# Fitting a minibinder to acyl carrier protein 1

A methionine stands out on the binding site of acyl carrier protein 1. Along with a leucine and two valines, it forms a hydrophobic strip bordered by acidic side chains. Our starting design is a helical minibinder of 77 residues that lays its first and third helices against this surface.

Target sequence: MDNIEQRVKKIVAEQLGVAEADIKNESSFVNDLGADSLDTVELVMALEDEFGMEIPDEEAEKITTVQQAIDYARANVKA

Starting binder sequence: PSLKKRLVVEVLRNLIRAVRENPHDVEAVIDAIEDAEREVEEILAELPPEPEDESAKRLLRLVIRAAIEYVAEENAQ

Structure prediction before any mutation:
Amino acid sequence: MDNIEQRVKKIVAEQLGVAEADIKNESSFVNDLGADSLDTVELVMALEDEFGMEIPDEEAEKITTVQQAIDYARANVKA
Amino acid sequence: PSLKKRLVVEVLRNLIRAVRENPHDVEAVIDAIEDAEREVEEILAELPPEPEDESAKRLLRLVIRAAIEYVAEENAQ
Repeated sequence: MDNIEQRVKKIVAEQLGVAEADIKNESSFVNDLGADSLDTVELVMALEDEFGMEIPDEEAEKITTVQQAIDYARANVKA
Repeated sequence: PSLKKRLVVEVLRNLIRAVRENPHDVEAVIDAIEDAEREVEEILAELPPEPEDESAKRLLRLVIRAAIEYVAEENAQ
């Protein structure tokens, strides 16, 4: 069963200190969820660990919303 | 993830914590960055080369860039 969306939202909630219920797929990490520059890199590390994947710098710059993180994880998950 | 990547990530998380705790002391931040660079280089040198070594180096660059941005943001207030 593909629960990638749920796994991403749990990571985002944990890393940014927001309630999972308050996270929408279109939420922007910085603008909607209050992520600072350190939060964004911690989020990258947490996502790589959870899904066994690597997020190159150029892809990390493009991932600004929850949906974009979900889409990347679906395309790149190794576990 | 490999043991090597886990060790690097721990160093990087410690750097992030140090930066959050004292963003206004720029010399302390620079020292913390240099310490993290040295620690990561030691980890990568002490263990056999792995494909994930490039991922670890990439994460180091990302964390350093983020730390600089964070310090700039905190000192602009």

The methionine is target M45, and its companions in the strip are L38, V41 and V44. Every swap is made in the binder, and each trial is built on and compared with the best design so far. All structures here are computed, so every effect on binding is a prediction rather than a measurement.

## Trial 1: L62N+E73Q

With L62N+E73Q, the design is about as likely to bind as the start, by the model. On helix 3, binder L62 rests against target D57, and asparagine turns that contact into a hydrogen bond. Further along, binder E73 hydrogen-bonds to target S37, which glutamine only brushes. The gain and loss may offset each other. Neither swap is kept.

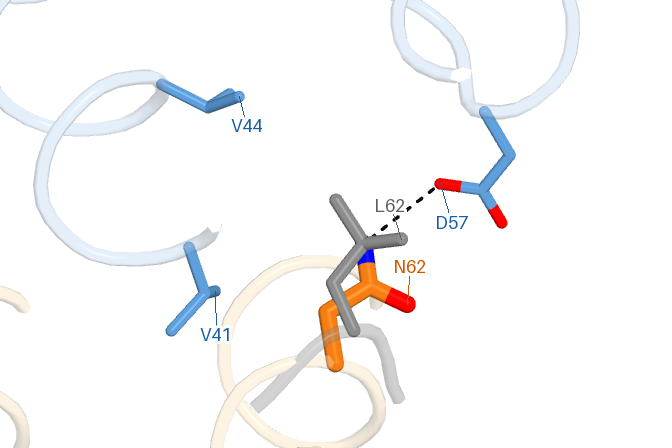
Binder swap L62N, with the old side chain in gray, the new one in orange, and target V41, V44 and D57 in blue. Each close-up shows one of several predicted models, with close polar atoms joined by dashes; the text goes by what most predictions agree on, which may be fewer bonds.

## Trial 2: R58F+L59E

R58F+L59E makes binding less likely in the model. Binder R58, on helix 3, forms a salt bridge with target E48 and a hydrogen bond to the backbone of target I55. Phenylalanine makes neither and lies against target D57. Next door, binder L59 covers target M45, whereas glutamate brings a negative charge close to target E48. Lost hydrophobic contact and charge repulsion are plausible costs, and the pair is dropped.

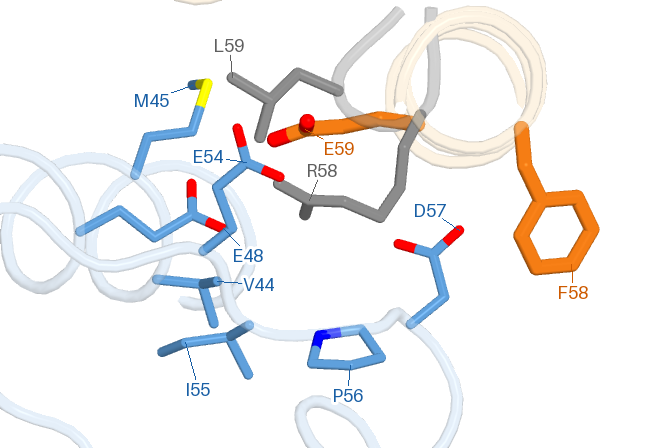
Binder swaps R58F+L59E with target M45, E48, I55 and D57.

## Trial 3: I16K+R61K

The model finds I16K+R61K less likely to bind. Binder I16, on helix 1, meets target L38 and E42. Lysine reaches the same partners but places a charge at the edge of the hydrophobic strip. Target E42 also switches its salt bridge from binder R20 to binder R13. Binder position 61 has no steady partner before or after, which suggests, without proving, that the cost lies at position 16. The starting design stays.

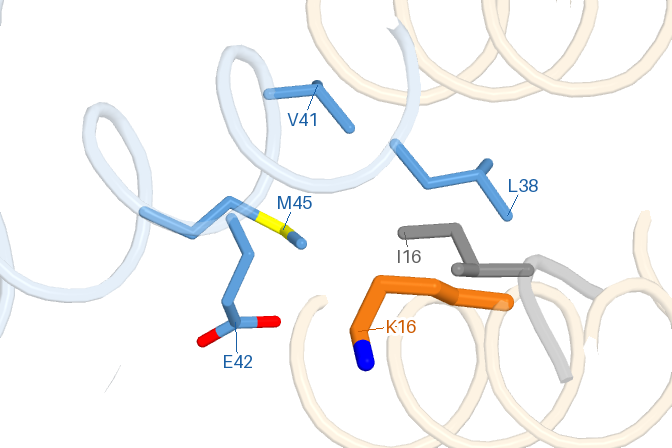
Binder swap I16K among target L38, V41, E42 and M45.

## Trial 4: K5R+Y70I

K5R+Y70I is far less likely to bind, by the model. Arginine at binder position 5, on helix 1, keeps the salt bridge to target E48 and adds contact with target E54. Isoleucine at position 70, on helix 3, touches target D36 and L38, as tyrosine does. Elsewhere, binder R58 loses its bonds to target E48 and I55. The broad aromatic ring may help seat helix 3, but the local contacts do not explain so large a drop. Both swaps are discarded.

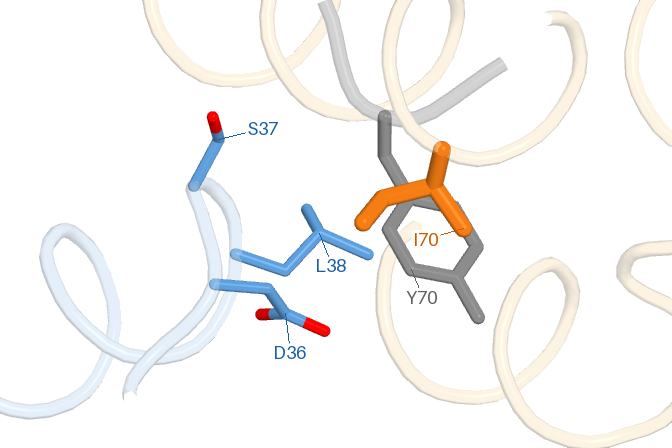
Binder swap Y70I beside target D36, S37 and L38.

## Trial 5: R13L+E69L

After R13L+E69L, the predicted likelihood of binding is essentially unchanged. Binder R13, on helix 1, only grazes target M45 and A46, while leucine settles against M45. On helix 3, binder position 69 skims target S37 with either side chain. Leucine is a sensible chemical match for methionine, yet the pair brings no clear benefit and is not kept.

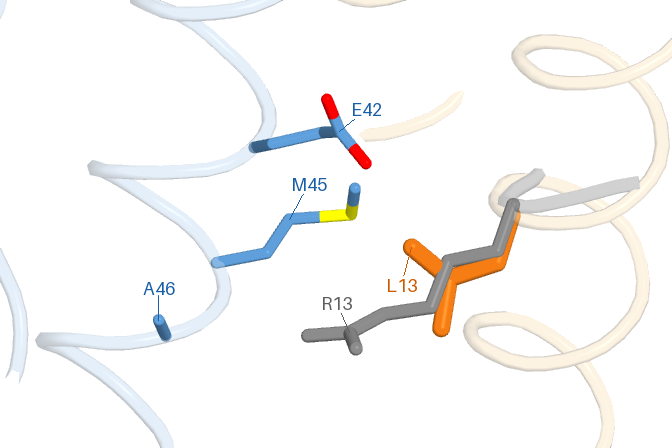
Binder swap R13L near target E42, M45 and A46.

## Trial 6: V63Y+E73F

Binding becomes far less likely with V63Y+E73F, according to the model. Binder V63 faces target V41 and M45 in the middle of the strip. Tyrosine contacts both too, but its bulk may prevent helix 3 from lying comfortably there. Phenylalanine at binder position 73 gives up the hydrogen bond to target S37 and finds no lasting partner, although the backbone of binder A66 now bonds to that serine. The pair is rejected.

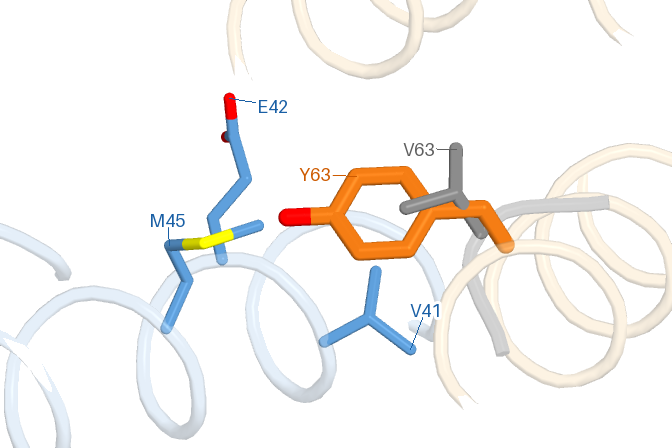
Binder swap V63Y opposite target V41, E42 and M45.

## Trial 7: R20T+Y70D

By the model, R20T+Y70D is far less likely to bind. Binder R20, on helix 1, forms salt bridges with target D36, D39 and E42, and both it and binder Y70 lean on target L38. The variant cannot be placed reliably on the target, so its contacts are unknown. Presumably the short, neutral threonine cannot serve the acidic cluster, while aspartate adds a repelling charge beside it. Neither swap goes forward.

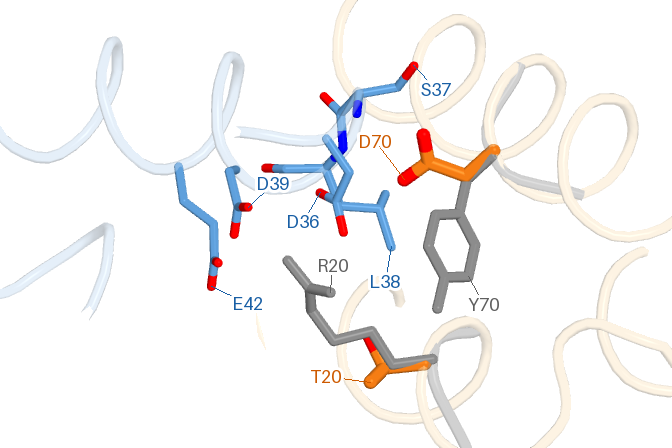
Binder swaps R20T+Y70D, overlaid on the earlier design's pose, with target D36, L38, D39 and E42.

## Trial 8: E52K+L62M

E52K+L62M leaves the design about as likely to bind in the model. Binder E52, early in helix 3, has no steady target contact, and lysine only just reaches target E54. Methionine at binder position 62 keeps leucine's contact with target D57 and extends to target V44. However, binder L59 slips off target M45, which may cancel the gain. The start remains the best design so far.

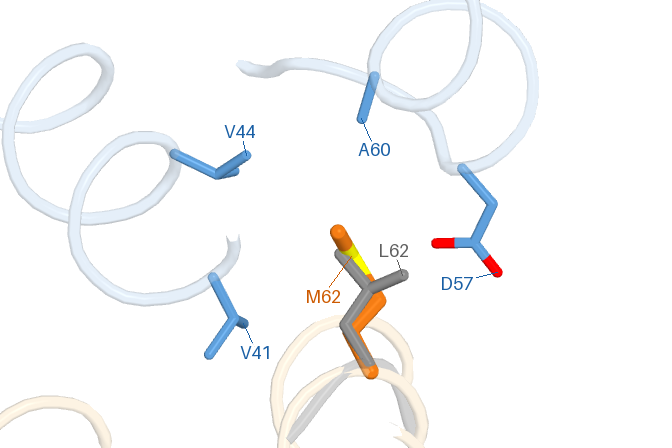
Binder swap L62M with target V41, V44, D57 and A60.

## Trial 9: L12I+R58Q

A design carrying L12I+R58Q is predicted to be less likely to bind. Binder position 12, on helix 1, touches target M45 with either isomer. Glutamine at position 58 loses arginine's bonds to target E48 and I55 and merely grazes target D57. Binder V63 also lets go of target M45, and binder A66 of target V41, hinting at a looser fit along helix 3. Either swap could be responsible, and both are dropped.

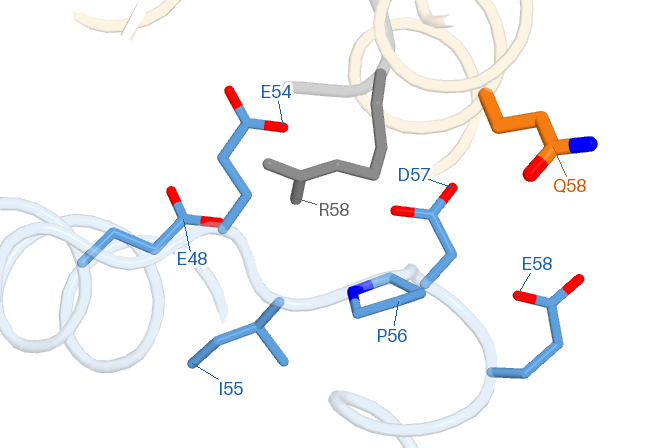
Binder swap R58Q near target E48, I55 and D57.

## Trial 10: R20N+R65Q

The model rates R20N+R65Q far less likely to bind. It gives no trustworthy arrangement of the complex, so only the old contacts can guide us. Binder R65, on helix 3, has marginal contact with target D57 and E61, whereas binder R20 engages target D36, D39 and E42. Both swaps remove positive charge facing an acidic surface. Together with trial 7, this suggests that R20 is an anchor. Both arginines stay.

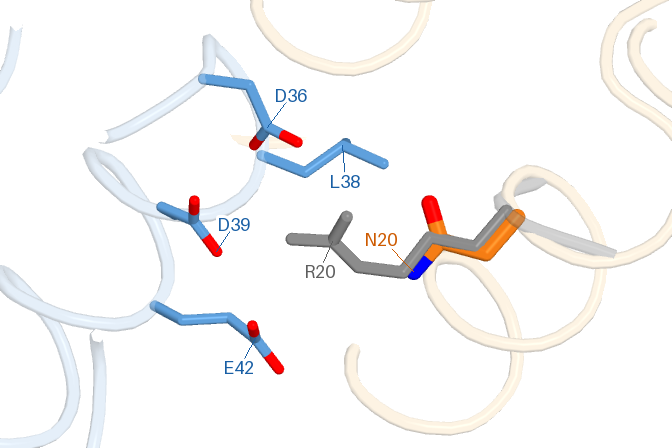
Binder swap R20N, superimposed on the earlier design's pose, with target D36, L38, D39 and E42.

## Trial 11: R13M+E69D

With R13M+E69D, binding is neither clearly more nor less likely, by the model. Methionine at binder position 13 lies against target E42 and M45, a fuller contact than arginine makes. Aspartate at position 69, like glutamate, only skims target S37. Meanwhile binder R58 loses its bonds to target E48 and I55, perhaps offsetting the added packing. The pair is set aside.

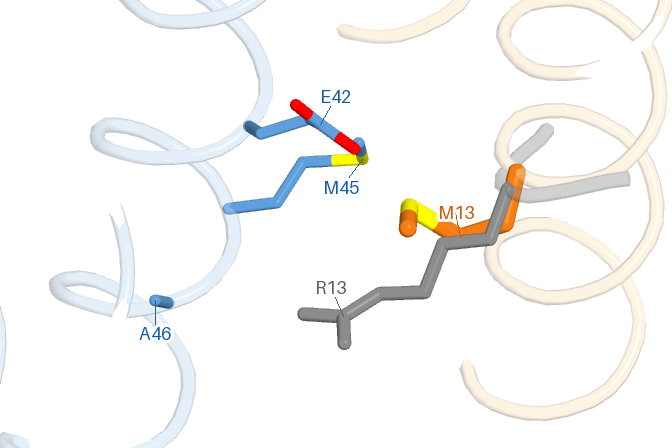
Binder swap R13M beside target E42, M45 and A46.

## Trial 12: R58S+L62M

R58S+L62M is more likely to bind, by the model. Serine at binder position 58 gives up the bonds to target E48 and I55 and instead hydrogen-bonds to the backbone of target D57. Binder M62 again spans target V44 and D57. The gain comes even though binder V63 leaves target M45 and binder E52 approaches the like charge of target E54.

Since L62M brings no net gain in trial 8, the small serine may complement it by letting helix 3 settle near target D57. This variant becomes the best design so far.

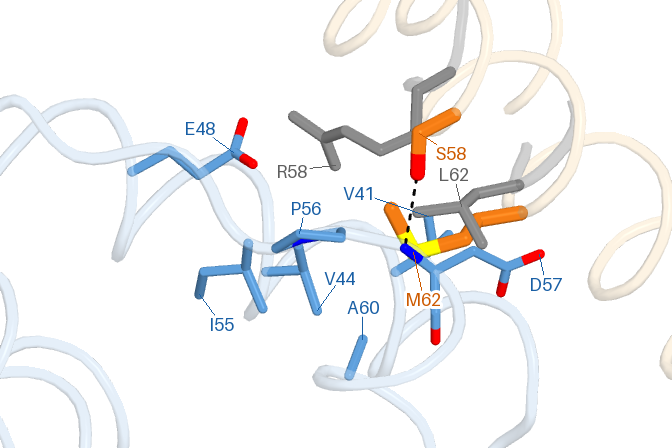
Binder swaps R58S+L62M with target V44, E48, I55 and D57.

## Trial 13: V63R+E73R

Adding V63R+E73R makes binding far less likely in the model. Beforehand, binder V63 sits against target V41, and binder E73 lightly touches target S37. Afterward, the binder's placement is too uncertain to read. Positive charge might seem suited to an acidic target, but position 63 faces the hydrophobic strip, where a long, charged side chain probably fits poorly. The swaps are discarded.

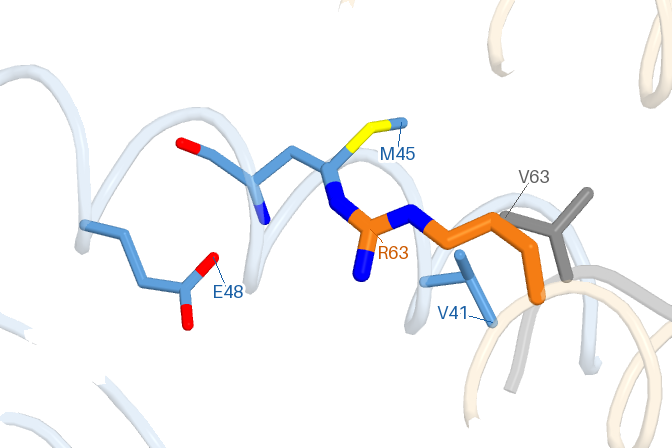
Binder swap V63R with target V41, M45 and E48.

## Trial 14: M62S+A67G

The M62S+A67G variant comes out far less likely to bind, by the model. Serine at binder position 62 loses methionine's reach to target V44 and only brushes target V41 and D57. Binder S55 also parts from target E54. Position 67 stays at the fringe of target L38, but glycine tends to destabilize helices. Lost packing and a less stable helix 3 may both contribute, and M62 and A67 are retained.

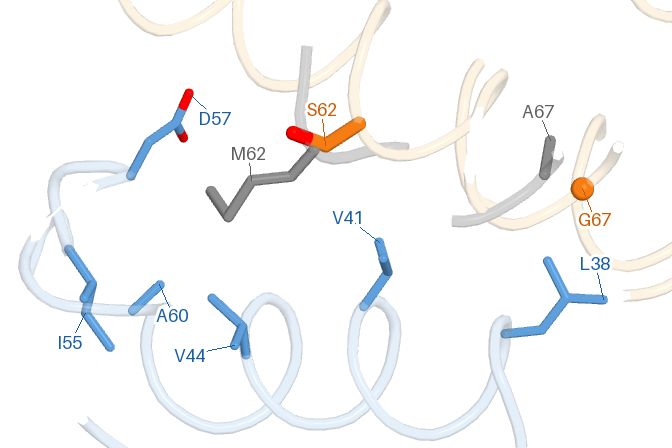
Binder swaps M62S+A67G among target L38, V41, V44 and D57.

## Trial 15: R61L+E69V

R61L+E69V is predicted to be about as likely to bind as the best design so far. In that design, binder R61 forms a salt bridge with target D57, and binder E69 hydrogen-bonds to target S37. Leucine loses the bridge, and valine simply rests against the serine. The backbones of binder A66 and Y70 gain hydrogen bonds to target S37, possibly compensating. Neither swap is adopted.

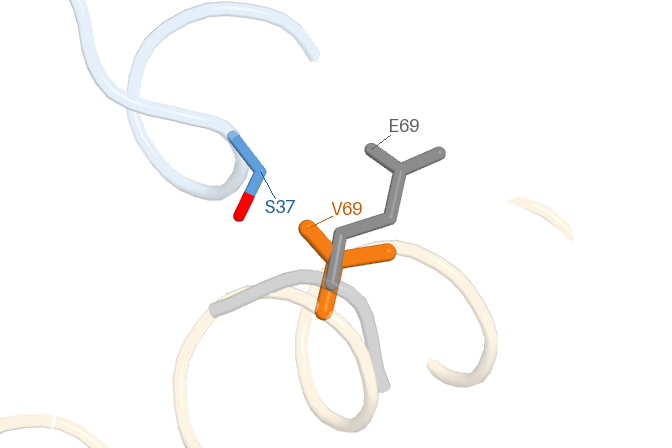
Binder swap E69V next to target S37.

## Trial 16: R13M+V63A

The model finds the design more likely to bind with R13M+V63A. Where binder R13 only grazes target M45, methionine lies against both M45 and E42. Alanine at binder position 63 keeps just a trace of valine's contact with target V41, and binder V9 now reaches target M45.

R13M gives no net gain in trial 11, so its value may depend on its surroundings. A smaller residue at position 63 could leave room for helix 1 to close over target M45. Both swaps join the best design so far.

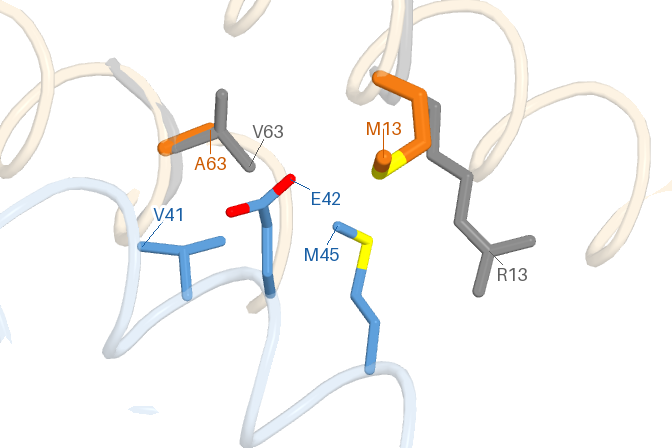
Binder swaps R13M+V63A around target V41, E42 and M45.

## Trial 17: P1S+E73L

With P1S+E73L, binding is more likely, by the model. The binder's first residue, in a loop, hardly reaches target D49 as either proline or serine. Leucine at position 73 loses glutamate's hydrogen bond to target S37 and has no steady partner, so the swapped residues' own contacts do not explain the gain.

Elsewhere, target S37 trades its bond with binder E69 for one with the backbone of binder A66. Binder I16 reaches target V41, and binder R65 forms a salt bridge with target D57. Removing a negative charge near an acidic surface may assist these shifts. Both swaps are kept.

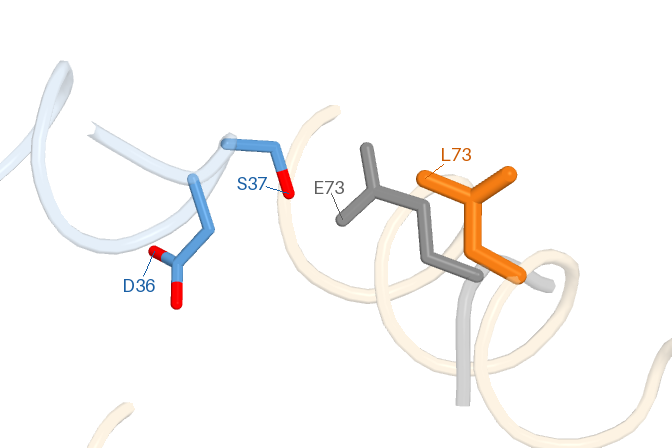
Binder swap E73L near target D36 and S37.

## What this target wants from a binder

The best design overall carries P1S+R13M+R58S+L62M+V63A+E73L and is far more likely to bind than the start, by the model.

Final binder sequence: SSLKKRLVVEVLMNLIRAVRENPHDVEAVIDAIEDAEREVEEILAELPPEPEDESAKSLLRMAIRAAIEYVALENAQ

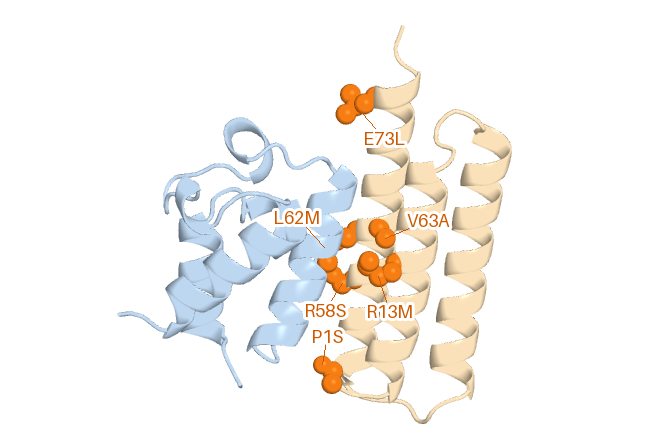
The final complex, with the target in pale blue, the binder in pale orange, and side chains that differ from the start as orange spheres.

Because the swaps come in pairs, preferences at single positions are inferences. Over the hydrophobic strip, the predictions favor nonpolar side chains that fit without crowding. Binder V9, L12, M13 and L59 surround target M45, while binder I16, V19, A66 and the aromatic Y70 cover target L38. A long, flexible methionine at binder position 62 reaches target V44, whereas neighboring position 63 appears to need a small residue such as alanine.

Around the acidic border, the predictions favor well-placed positive charges, above all binder R20 against target D36, D39 and E42. Binder K5 pairs with target E48, and binder R61 and R65 with target D57, although R61 seems dispensable. Alongside M62, binder position 58 does well with a serine that hydrogen-bonds to target D57. Positions 69 and 73 need not be acidic, as the binder's backbone can bond to target S37.

The predictions argue against removing binder R20 or Y70, adding bulk at position 63, putting charge at positions 16, 59 or 63, and combining a short side chain at 62 with glycine at 67.